# Mutating a nanobody against a bacterial ADP-ribosyl-(dinitrogen reductase) hydrolase

The target, a bacterial ADP-ribosyl-(dinitrogen reductase) hydrolase or one domain of it: MYIQGATIKVKLNNLIISNRILLKLKSKHNVDVNEIEECFLNRTKGLLIDTRLNHKTTPPTYWFISSTNVGRELKIVYIELPDGRYEIKSAYAPNPTEVRIYAQYA

The starting nanobody, numbered sequentially rather than by an antibody scheme: QVQLVETGGGLVQAGGSLRLSCAASGSTSGIYRMGWFRQAPGKEREFVATIFLLVDITYYADSVKGRFTISRDNGKNMVYLQMHSLKPEDTAIYYCAAKTTWPGRGHPLGFYWGQGTQVTVSS

This is the structural model for those sequences.
């Protein structure tokens, strides 16, 4: 894996992961890019949107919970860019509260 | 599925104006963003404008800022692109695009697309 600079293009056309995020996902969460891609492809419920007014992030932040091909459950957090690409902000195993929120509202 | 139909394209002289419309039909309740892309002959499809419907945030490509305005009609699943001060380089097929919150069949990372409407700006 050859990661340099502030932004790294993932092999899938629509995913962007910065160097900082990629290192964090690997070291803190043991999440690979392939697992994130699988979660996007395997998603079966909706998206939740963080619309809190005290966020300075634009564009909007979205999240969902899905499973990898081998059944690992992950929460995926991303920003949707104006051109339709997704900038990954986080990916990690959700806690039980997050699972319940997603099941109820997604 | 979502179907998108663009209208309002045509021939216009440089400096003129056009208004494009996009109607969404089918399973529209989960649509959370709509927008416009365009493609000139021999070029890649490029972003023009988008509106994120739940938060009413809009974005524009630099090449159209100040000349184009995206807007929407509440409850009718309609999006508009008002184009002013048109230039020959705005000549393209204009495509409406939408995304939904639920997983659809087809590419989960992509847009639903309309068939496009031609805009031709003569000098």
């Amino acid at each position: 894996m050859y990661i340099q600079g502030a932004t790294i293009k993932v092999k899938l056309n629509n995913l962007i992961i910065s160097n900082r995020i990629l290192l964090k996902l690997k070291s803190k969460h043991n999440v690979d890019v392939n697992e994130i891609e699988e979660c996007f492809l395997n998603r079966t419920k909706g998206l939740l949107i963080d619309t809190r007014l005290n966020h300075k992030t634009t564009p909007p932040t979205y999240w969902f919970i899905s499973s990898t091909n081998v059944g690992r459950e992950l929460k995926i957090v991303y920003i949707e860019l104006p051109d339709g690409r997704y900038e990954i902000k986080s990916a990690y195993a959700p806690n039980p509260t997050e699972v319940r929120i997603y099941a109820q509202y997604a | 599925q979502v179907q998108l139909v663009e209208t309002g394209g045509g021939l216009v002289q440089a400096g003129g104006s056009l208004r494009l419309s996009c109607a969404a039909s089918g399973s529209t309740s989960g649509i959370y963003r709509m927008g416009w892309f365009r493609q000139a002959p021999g070029k890649e499809r490029e972003f023009v404008a988008t509106i994120f419907l739940l938060v009413d945030i809009t974005y524009y490509a630099d090449s159209v800022k100040g000349r184009f305005t995206i807007s929407r009609d509440n409850g009718k699943n309609m999006v508009y692109l008002q184009m002013h001060s048109l230039k020959p380089e705005d000549t393209a097929i204009y495509y409406c695009a939408a995304k939904t919150t639920w997983p659809g069949r087809g590419h989960p990372l992509g847009f639903y697309w309309g068939q496009g409407t031609q805009v031709t700006v003569s000098s």

All structures and binding changes described here were computed, not measured in the lab.

## 1. T101I

The predicted effect of T101I, in the binder's CDR3 loop, on binding was positive. The threonine's backbone had hydrogen-bonded to target R43 and to the backbone of target L47. Isoleucine kept those bonds and also rested against L47, whose nonpolar side chain probably suited a hydrocarbon neighbour better than a hydroxyl. This mutant became the current lead.

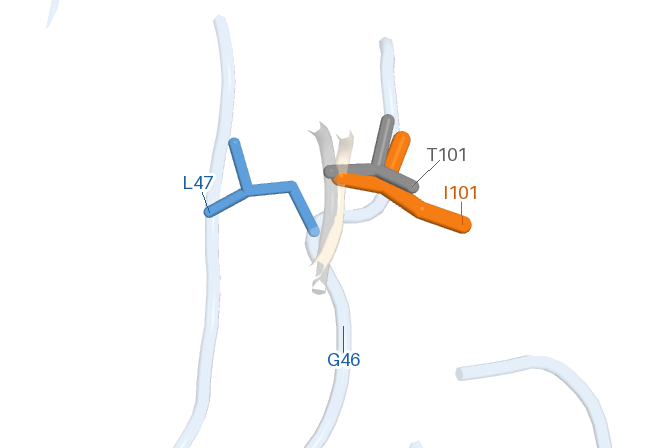
T101I, with the old side chain in gray, the new one in orange, and target G46 and L47 in blue. Throughout, dashed lines are the polar contacts of just the one model drawn; the text goes by what most predictions agree on, which may be fewer bonds.

## 2. L109I

Once L109I was introduced into CDR3, the binder was predicted to hold the target about as before. In the current lead, the leucine's backbone hydrogen-bonded to target Y86. Isoleucine preserved that bond and added packing against target L12, N14, F40 and Y86. The broader contact brought no evident benefit, and the mutation was not kept.

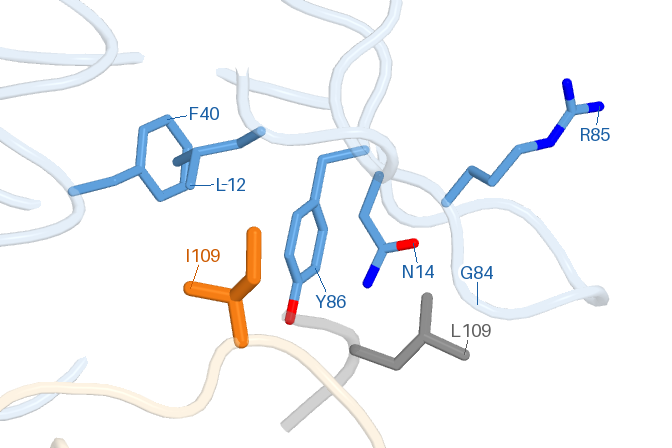
L109I among target L12, N14, F40 and Y86.

## 3. L109K

L109K, applied to the current lead, yielded a binder of roughly equivalent predicted affinity. Lysine gave up the backbone hydrogen bond to target Y86 and lay against target N14, while binder I57 picked up contact with target K56. That a charged residue could stand in for leucine suggested an undemanding position. The current lead was unchanged.

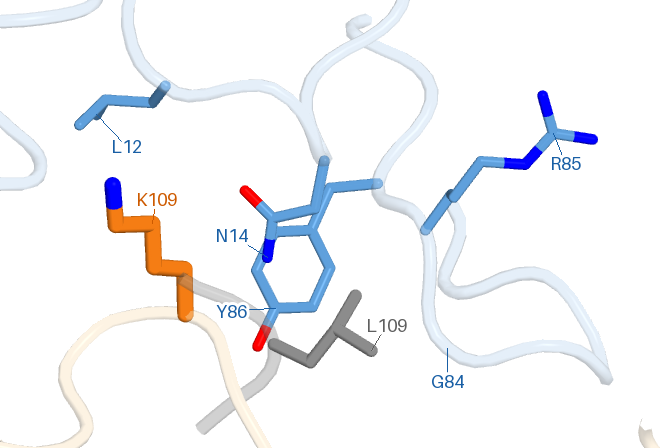
L109K with target L12, N14 and Y86.

## 4. I101W

I101W in the binder was expected to lower affinity for the target. Tryptophan spread across target L47, I49 and Y62 and retained the backbone hydrogen bond to target R43, but the backbone-to-backbone bond with L47 was lost. Accommodating the bulky indole may have pulled the main chains out of alignment, at a cost the extra packing could not repay. Isoleucine stayed.

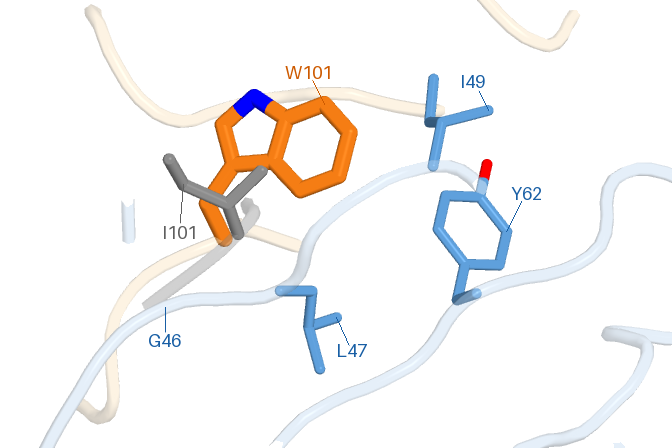
I101W beside target G46, L47, I49 and Y62.

## 5. R33K

The next mutation was R33K, in CDR1, and the resulting binder was modelled as looser than the current lead. Like arginine, lysine formed a salt bridge with target E80 and hydrogen-bonded to the backbone of target L81 and P82; it also packed against E80. Elsewhere, binder P108 met target L41, and binder L54 left target I49.

These similar contacts did not readily explain the decline, although arginine's flat guanidinium group may serve several acceptors with better geometry than lysine's amine. Arginine was retained.

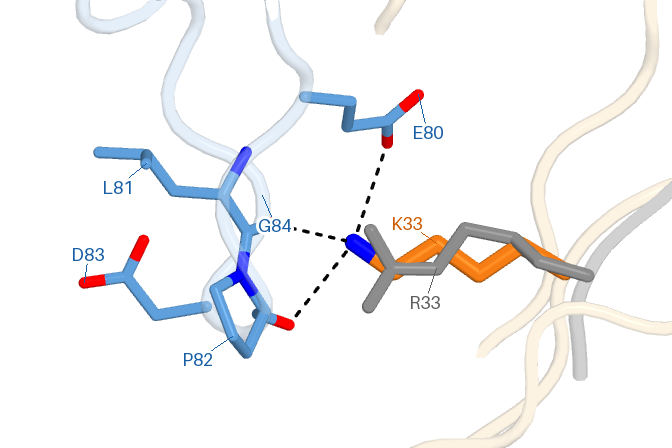
R33K facing the target stretch from E80 to G84.

## 6. R33N

With R33N installed, the nanobody was predicted to be a far inferior binder. Asparagine made no lasting contact with the target, forfeiting the salt bridge to target E80 and the bonds to the backbone of target L81 and P82. The binding pose shifted, and binder Y59 lost its hold on target T58 and P59. A short, neutral side chain apparently lacked the reach and charge this site called for, and the mutant was discarded.

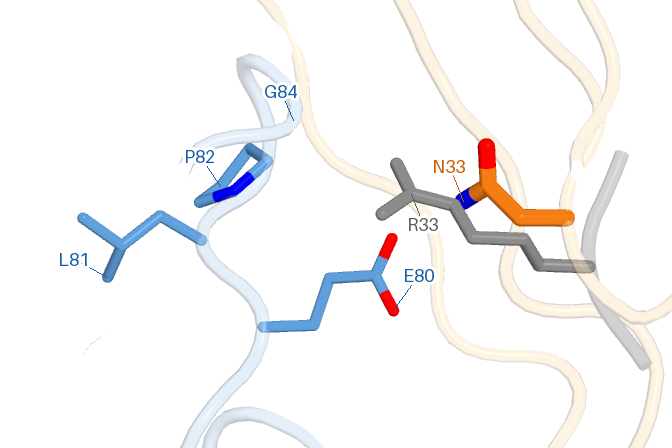
R33N with target E80, L81, P82 and G84.

## 7. P103A

The computed effect of P103A, in CDR3, on binding was negative. Proline had sat against target R43 and T44, whereas alanine only grazed R43. Removing the ring reduced the contact surface and may also have let the loop move more freely, since proline restricts backbone rotation. The current lead kept its proline.

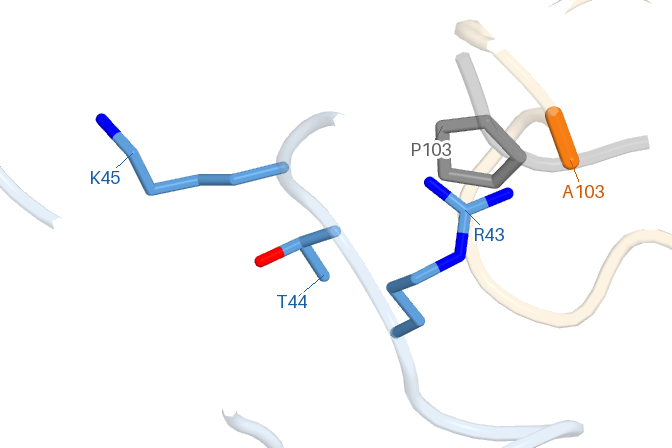
P103A next to target R43, T44 and K45.

## 8. Y32D

Once Y32D was made in CDR1, the binder was expected to bind more loosely. Tyrosine had packed against target L47, Y62 and E80 and hydrogen-bonded to E80. Aspartate bonded to target Y62 instead, but lost the packing and brought a negative charge close to that of E80, both probably unfavourable. New contacts from binder R33, F37 and L109 did not make up the difference, so tyrosine stayed.

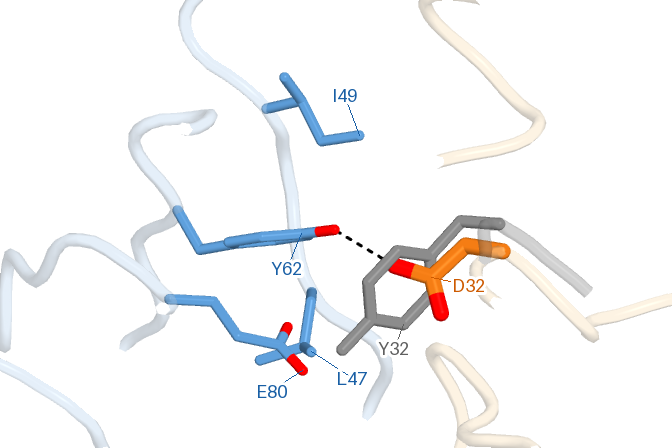
Y32D among target L47, I49, Y62 and E80.

## 9. Y32V

Y32V, applied to the current lead, yielded a far looser binder in the prediction. The mutant could not be placed reliably on the target, so its contacts could not be interpreted. Valine plausibly lacked the reach to replace tyrosine against target L47, Y62 and E80, and it had no hydroxyl to offer E80. The mutation was dropped.

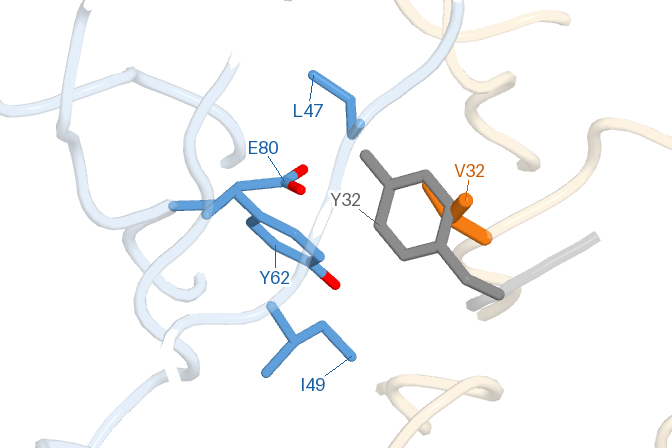
Y32V with target L47, I49, Y62 and E80.

## 10. I101V

I101V in the binder was expected to leave affinity essentially intact. Valine reproduced isoleucine's backbone hydrogen bonds to target R43 and L47, along with its packing against L47. Because valine is nearly threonine's shape, this supported the idea that the earlier gain came from nonpolar character more than from size. The current lead remained as it was.

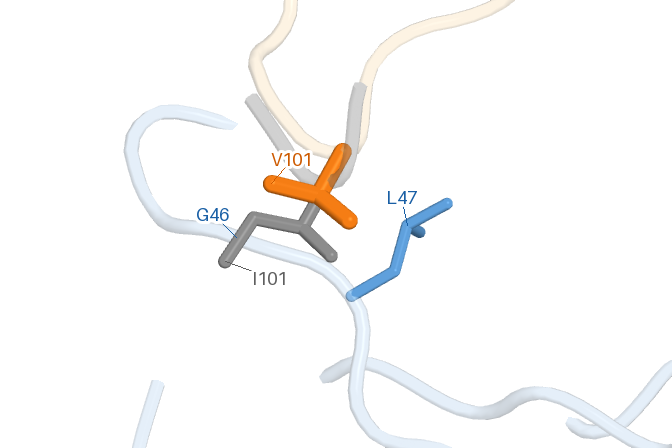
I101V beside target G46 and L47.

## 11. I101G and G104Q

This mutant combined I101G and G104Q in CDR3, and it was predicted to bind more loosely than the current lead. G101 kept the backbone bond to target R43 but lost both the packing and the backbone pairing with target L47. Binder position 104 had no persistent target contact before or after, while binder I57 gained one with target K56. The losses at L47 offered a likely explanation, though neither mutation was tested alone. Neither was kept.

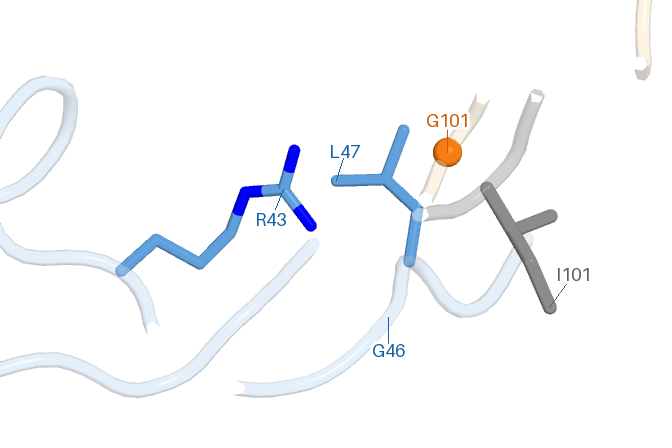
I101G with target R43, G46 and L47.

## 12. Y32I

With Y32I installed, the nanobody was modelled as an inferior binder. Isoleucine still touched target Y62, but the contacts with target L47 and E80 disappeared, including the hydrogen bond. Binder R33 and I57 gained packing, while binder T50 and F52 lost some. Hydrophobicity alone seemed insufficient to replace tyrosine's ring and hydroxyl, and Y32 was retained.

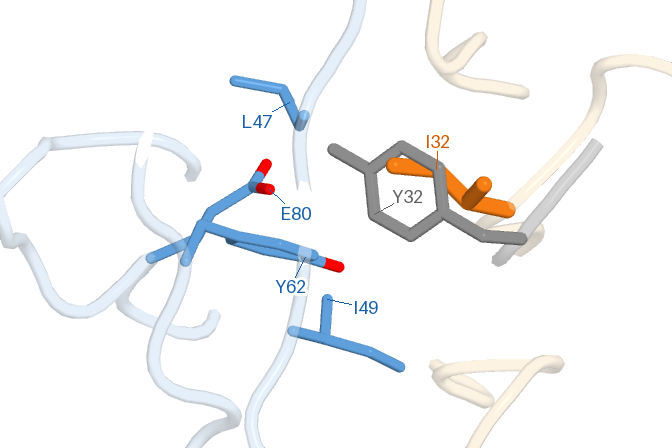
Y32I near target L47, I49, Y62 and E80.

## 13. P103F

The predicted effect of P103F on binding was roughly neutral. Where proline had met target R43 and T44, phenylalanine lay against target F40, R43, L47 and Y86, and its backbone hydrogen-bonded to R43. The pose moved, however. Binder R33, F37 and K99 gained packing, binder F47 and T50 lost some, and binder I101 lost its backbone pairing with target L47. Gains and losses may have cancelled, and proline stayed.

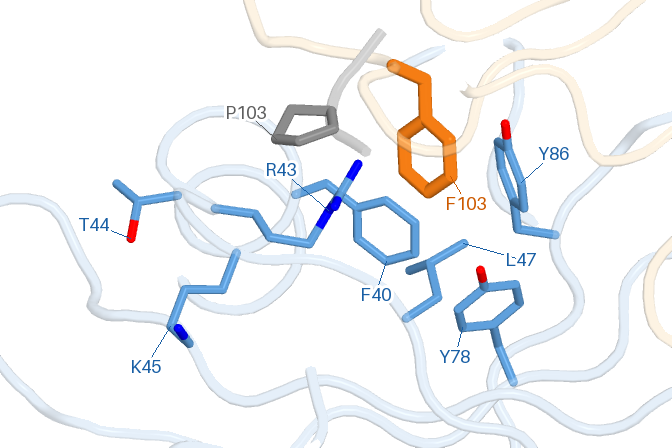
P103F among target F40, R43, T44, L47 and Y86.

## 14. F111V

Once F111V was introduced into CDR3, the binder was predicted to hold the target more tightly. Phenylalanine had leaned on target G84, whereas valine merely brushed target Y86. Elsewhere, binder R33 gained packing against target P82 and binder P108 against target L41, while binder I101 lost its packing against target L47.

Valine's own contacts did not explain the improvement; removing a bulky ring perhaps let neighbouring residues settle more favourably. The mutant, carrying T101I and F111V, became the current lead.

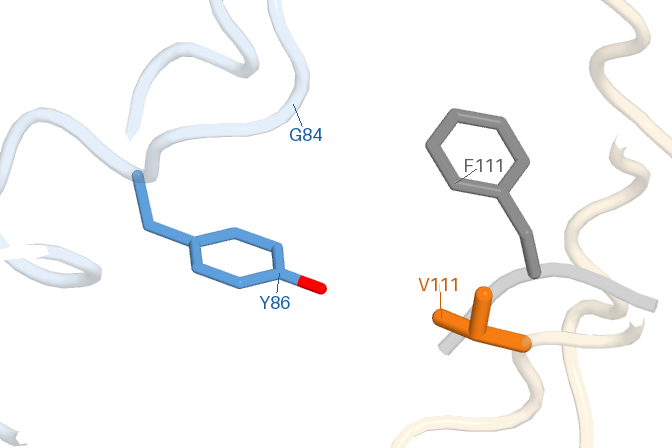
F111V beside target G84 and Y86.

## 15. F52L and W102Y

F52L in CDR2 and W102Y in CDR3, applied together, yielded a tighter binder in the prediction. Leucine kept phenylalanine's contact with target P60 but not with target E80, and tyrosine covered target G46 as tryptophan had. Binder Y32 now reached target I49, and binder I101 packed against target L47 again. Meanwhile, binder R33 and T50 lost packing against target P82, and binder Y59 lost a hydrogen bond to the backbone of target T57.

The smaller side chains may have eased the fit, but the credit could not be divided between them. Both joined the current lead.

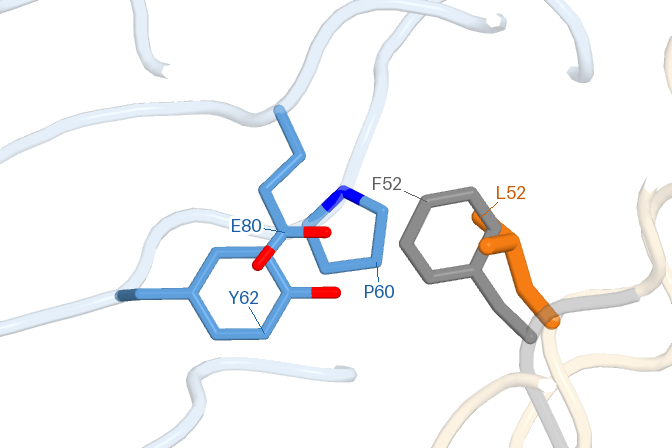
F52L with target P60, Y62 and E80.

## 16. L109F

L109F in the binder was expected to leave affinity about where it was. In the current lead, leucine rested on target F40, and phenylalanine extended that contact to target L12, N14 and Y86. As with isoleucine earlier, covering more of this patch seemed to count for little, and leucine was retained.

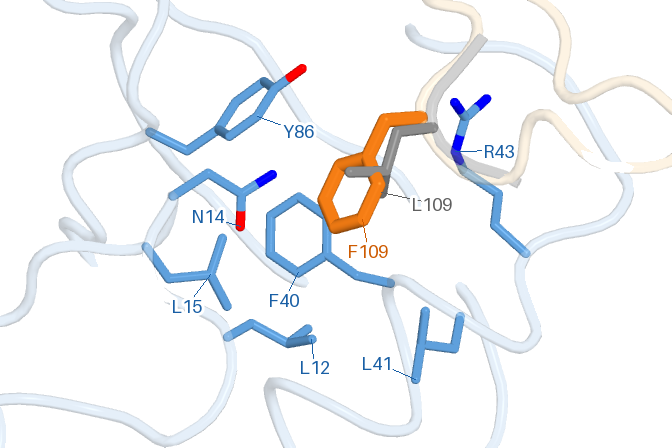
L109F among target L12, N14, F40 and Y86.

## 17. G104P

The mutation evaluated here was G104P, and the resulting binder was computed to be far looser than the current lead. Glycine had made no stable target contact, and proline only skimmed target F40 and R43. Binder K99 lost its packing against target E80 and binder Y102 left target G46, although binder L109 gained contacts with target Y86. Glycine can adopt backbone angles forbidden to proline, so the mutation probably distorted CDR3. It was discarded.

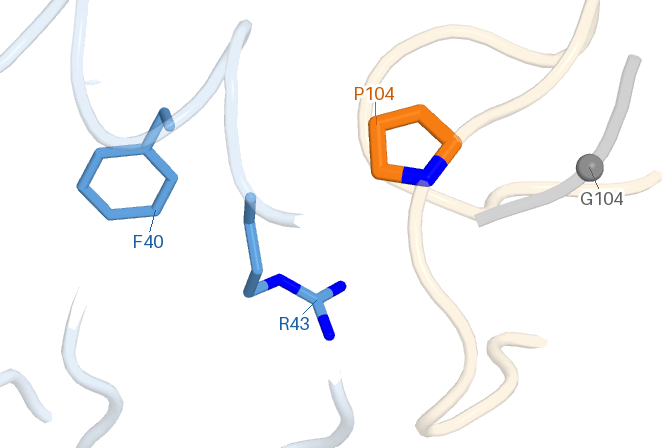
G104P near target F40 and R43, with the old binder superimposed on the new pose.

## 18. I101F

With I101F installed, the nanobody was predicted to be a roughly equivalent binder. Phenylalanine maintained the backbone bonds to target R43 and L47 and the packing against L47. Binder R33 gained packing against target E80, while binder Y32 and V55 parted from target I49 and T51, respectively. Unlike tryptophan in an earlier background, this ring spared the backbone pairing, which may explain why it was tolerated. Isoleucine stayed.

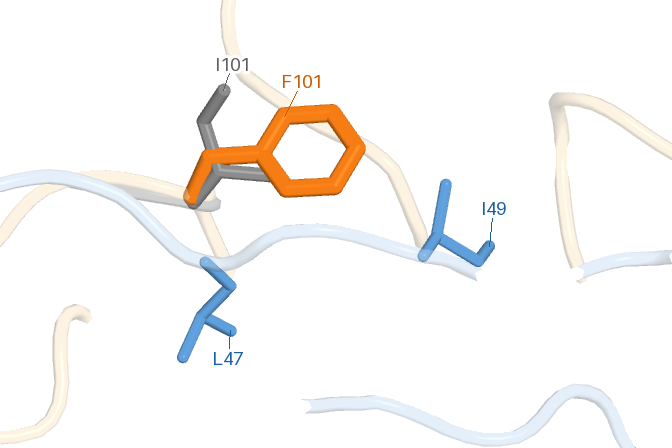
I101F beside target L47 and I49.

## 19. P103L

The predicted effect of P103L on binding was strongly negative. Proline had nestled against target R43 and T44, but the leucine mutant gave no trustworthy binding arrangement, leaving no contacts to explain the result. Size alone seemed an unlikely cause, since the larger phenylalanine had been tolerated earlier. The mutation was not kept.

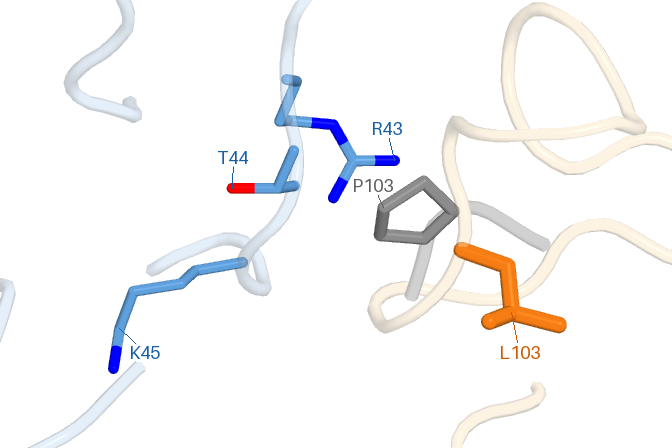
P103L with target R43, T44 and K45.

## The final design and what the target favoured

The best design carried F52L, T101I, W102Y and F111V. Its interface was modelled with confidence, and its predicted binding was far better than that of the starting nanobody.

Final sequence: QVQLVETGGGLVQAGGSLRLSCAASGSTSGIYRMGWFRQAPGKEREFVATILLLVDITYYADSVKGRFTISRDNGKNMVYLQMHSLKPEDTAIYYCAAKTIYPGRGHPLGVYWGQGTQVTVSS

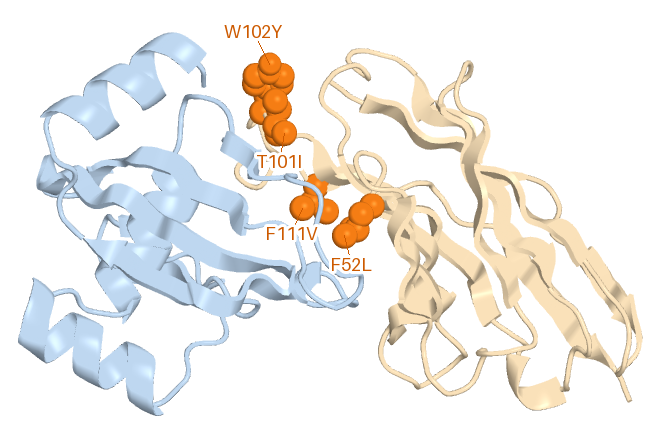
The final complex, with the target in pale blue, the binder in pale orange, and side chains that differ from the start as orange spheres.

The predictions favoured a binder that surrounded target E80 with complementary partners: tyrosine at binder position 32 for packing and a hydrogen bond, and arginine at 33 for a salt bridge and bonds to the adjacent target backbone. Binder K99 also paired with E80, though it was never varied.

Along the target loop from R43 to L47, they favoured a nonpolar residue at binder position 101 that preserved the backbone pairing, whether isoleucine, valine or phenylalanine, together with proline at 103 and glycine at 104. Phenylalanine was also tolerated at 103, with a shifted pose. Smaller side chains were preferred at binder position 111 and, jointly, at 52 and 102, while 109 was indifferent to every replacement tried.

In the binder, the predictions argued against aliphatic or acidic residues at 32, asparagine or even lysine at 33, tryptophan at 101, glycine at 101 combined with glutamine at 104, alanine or leucine at 103, and proline at 104.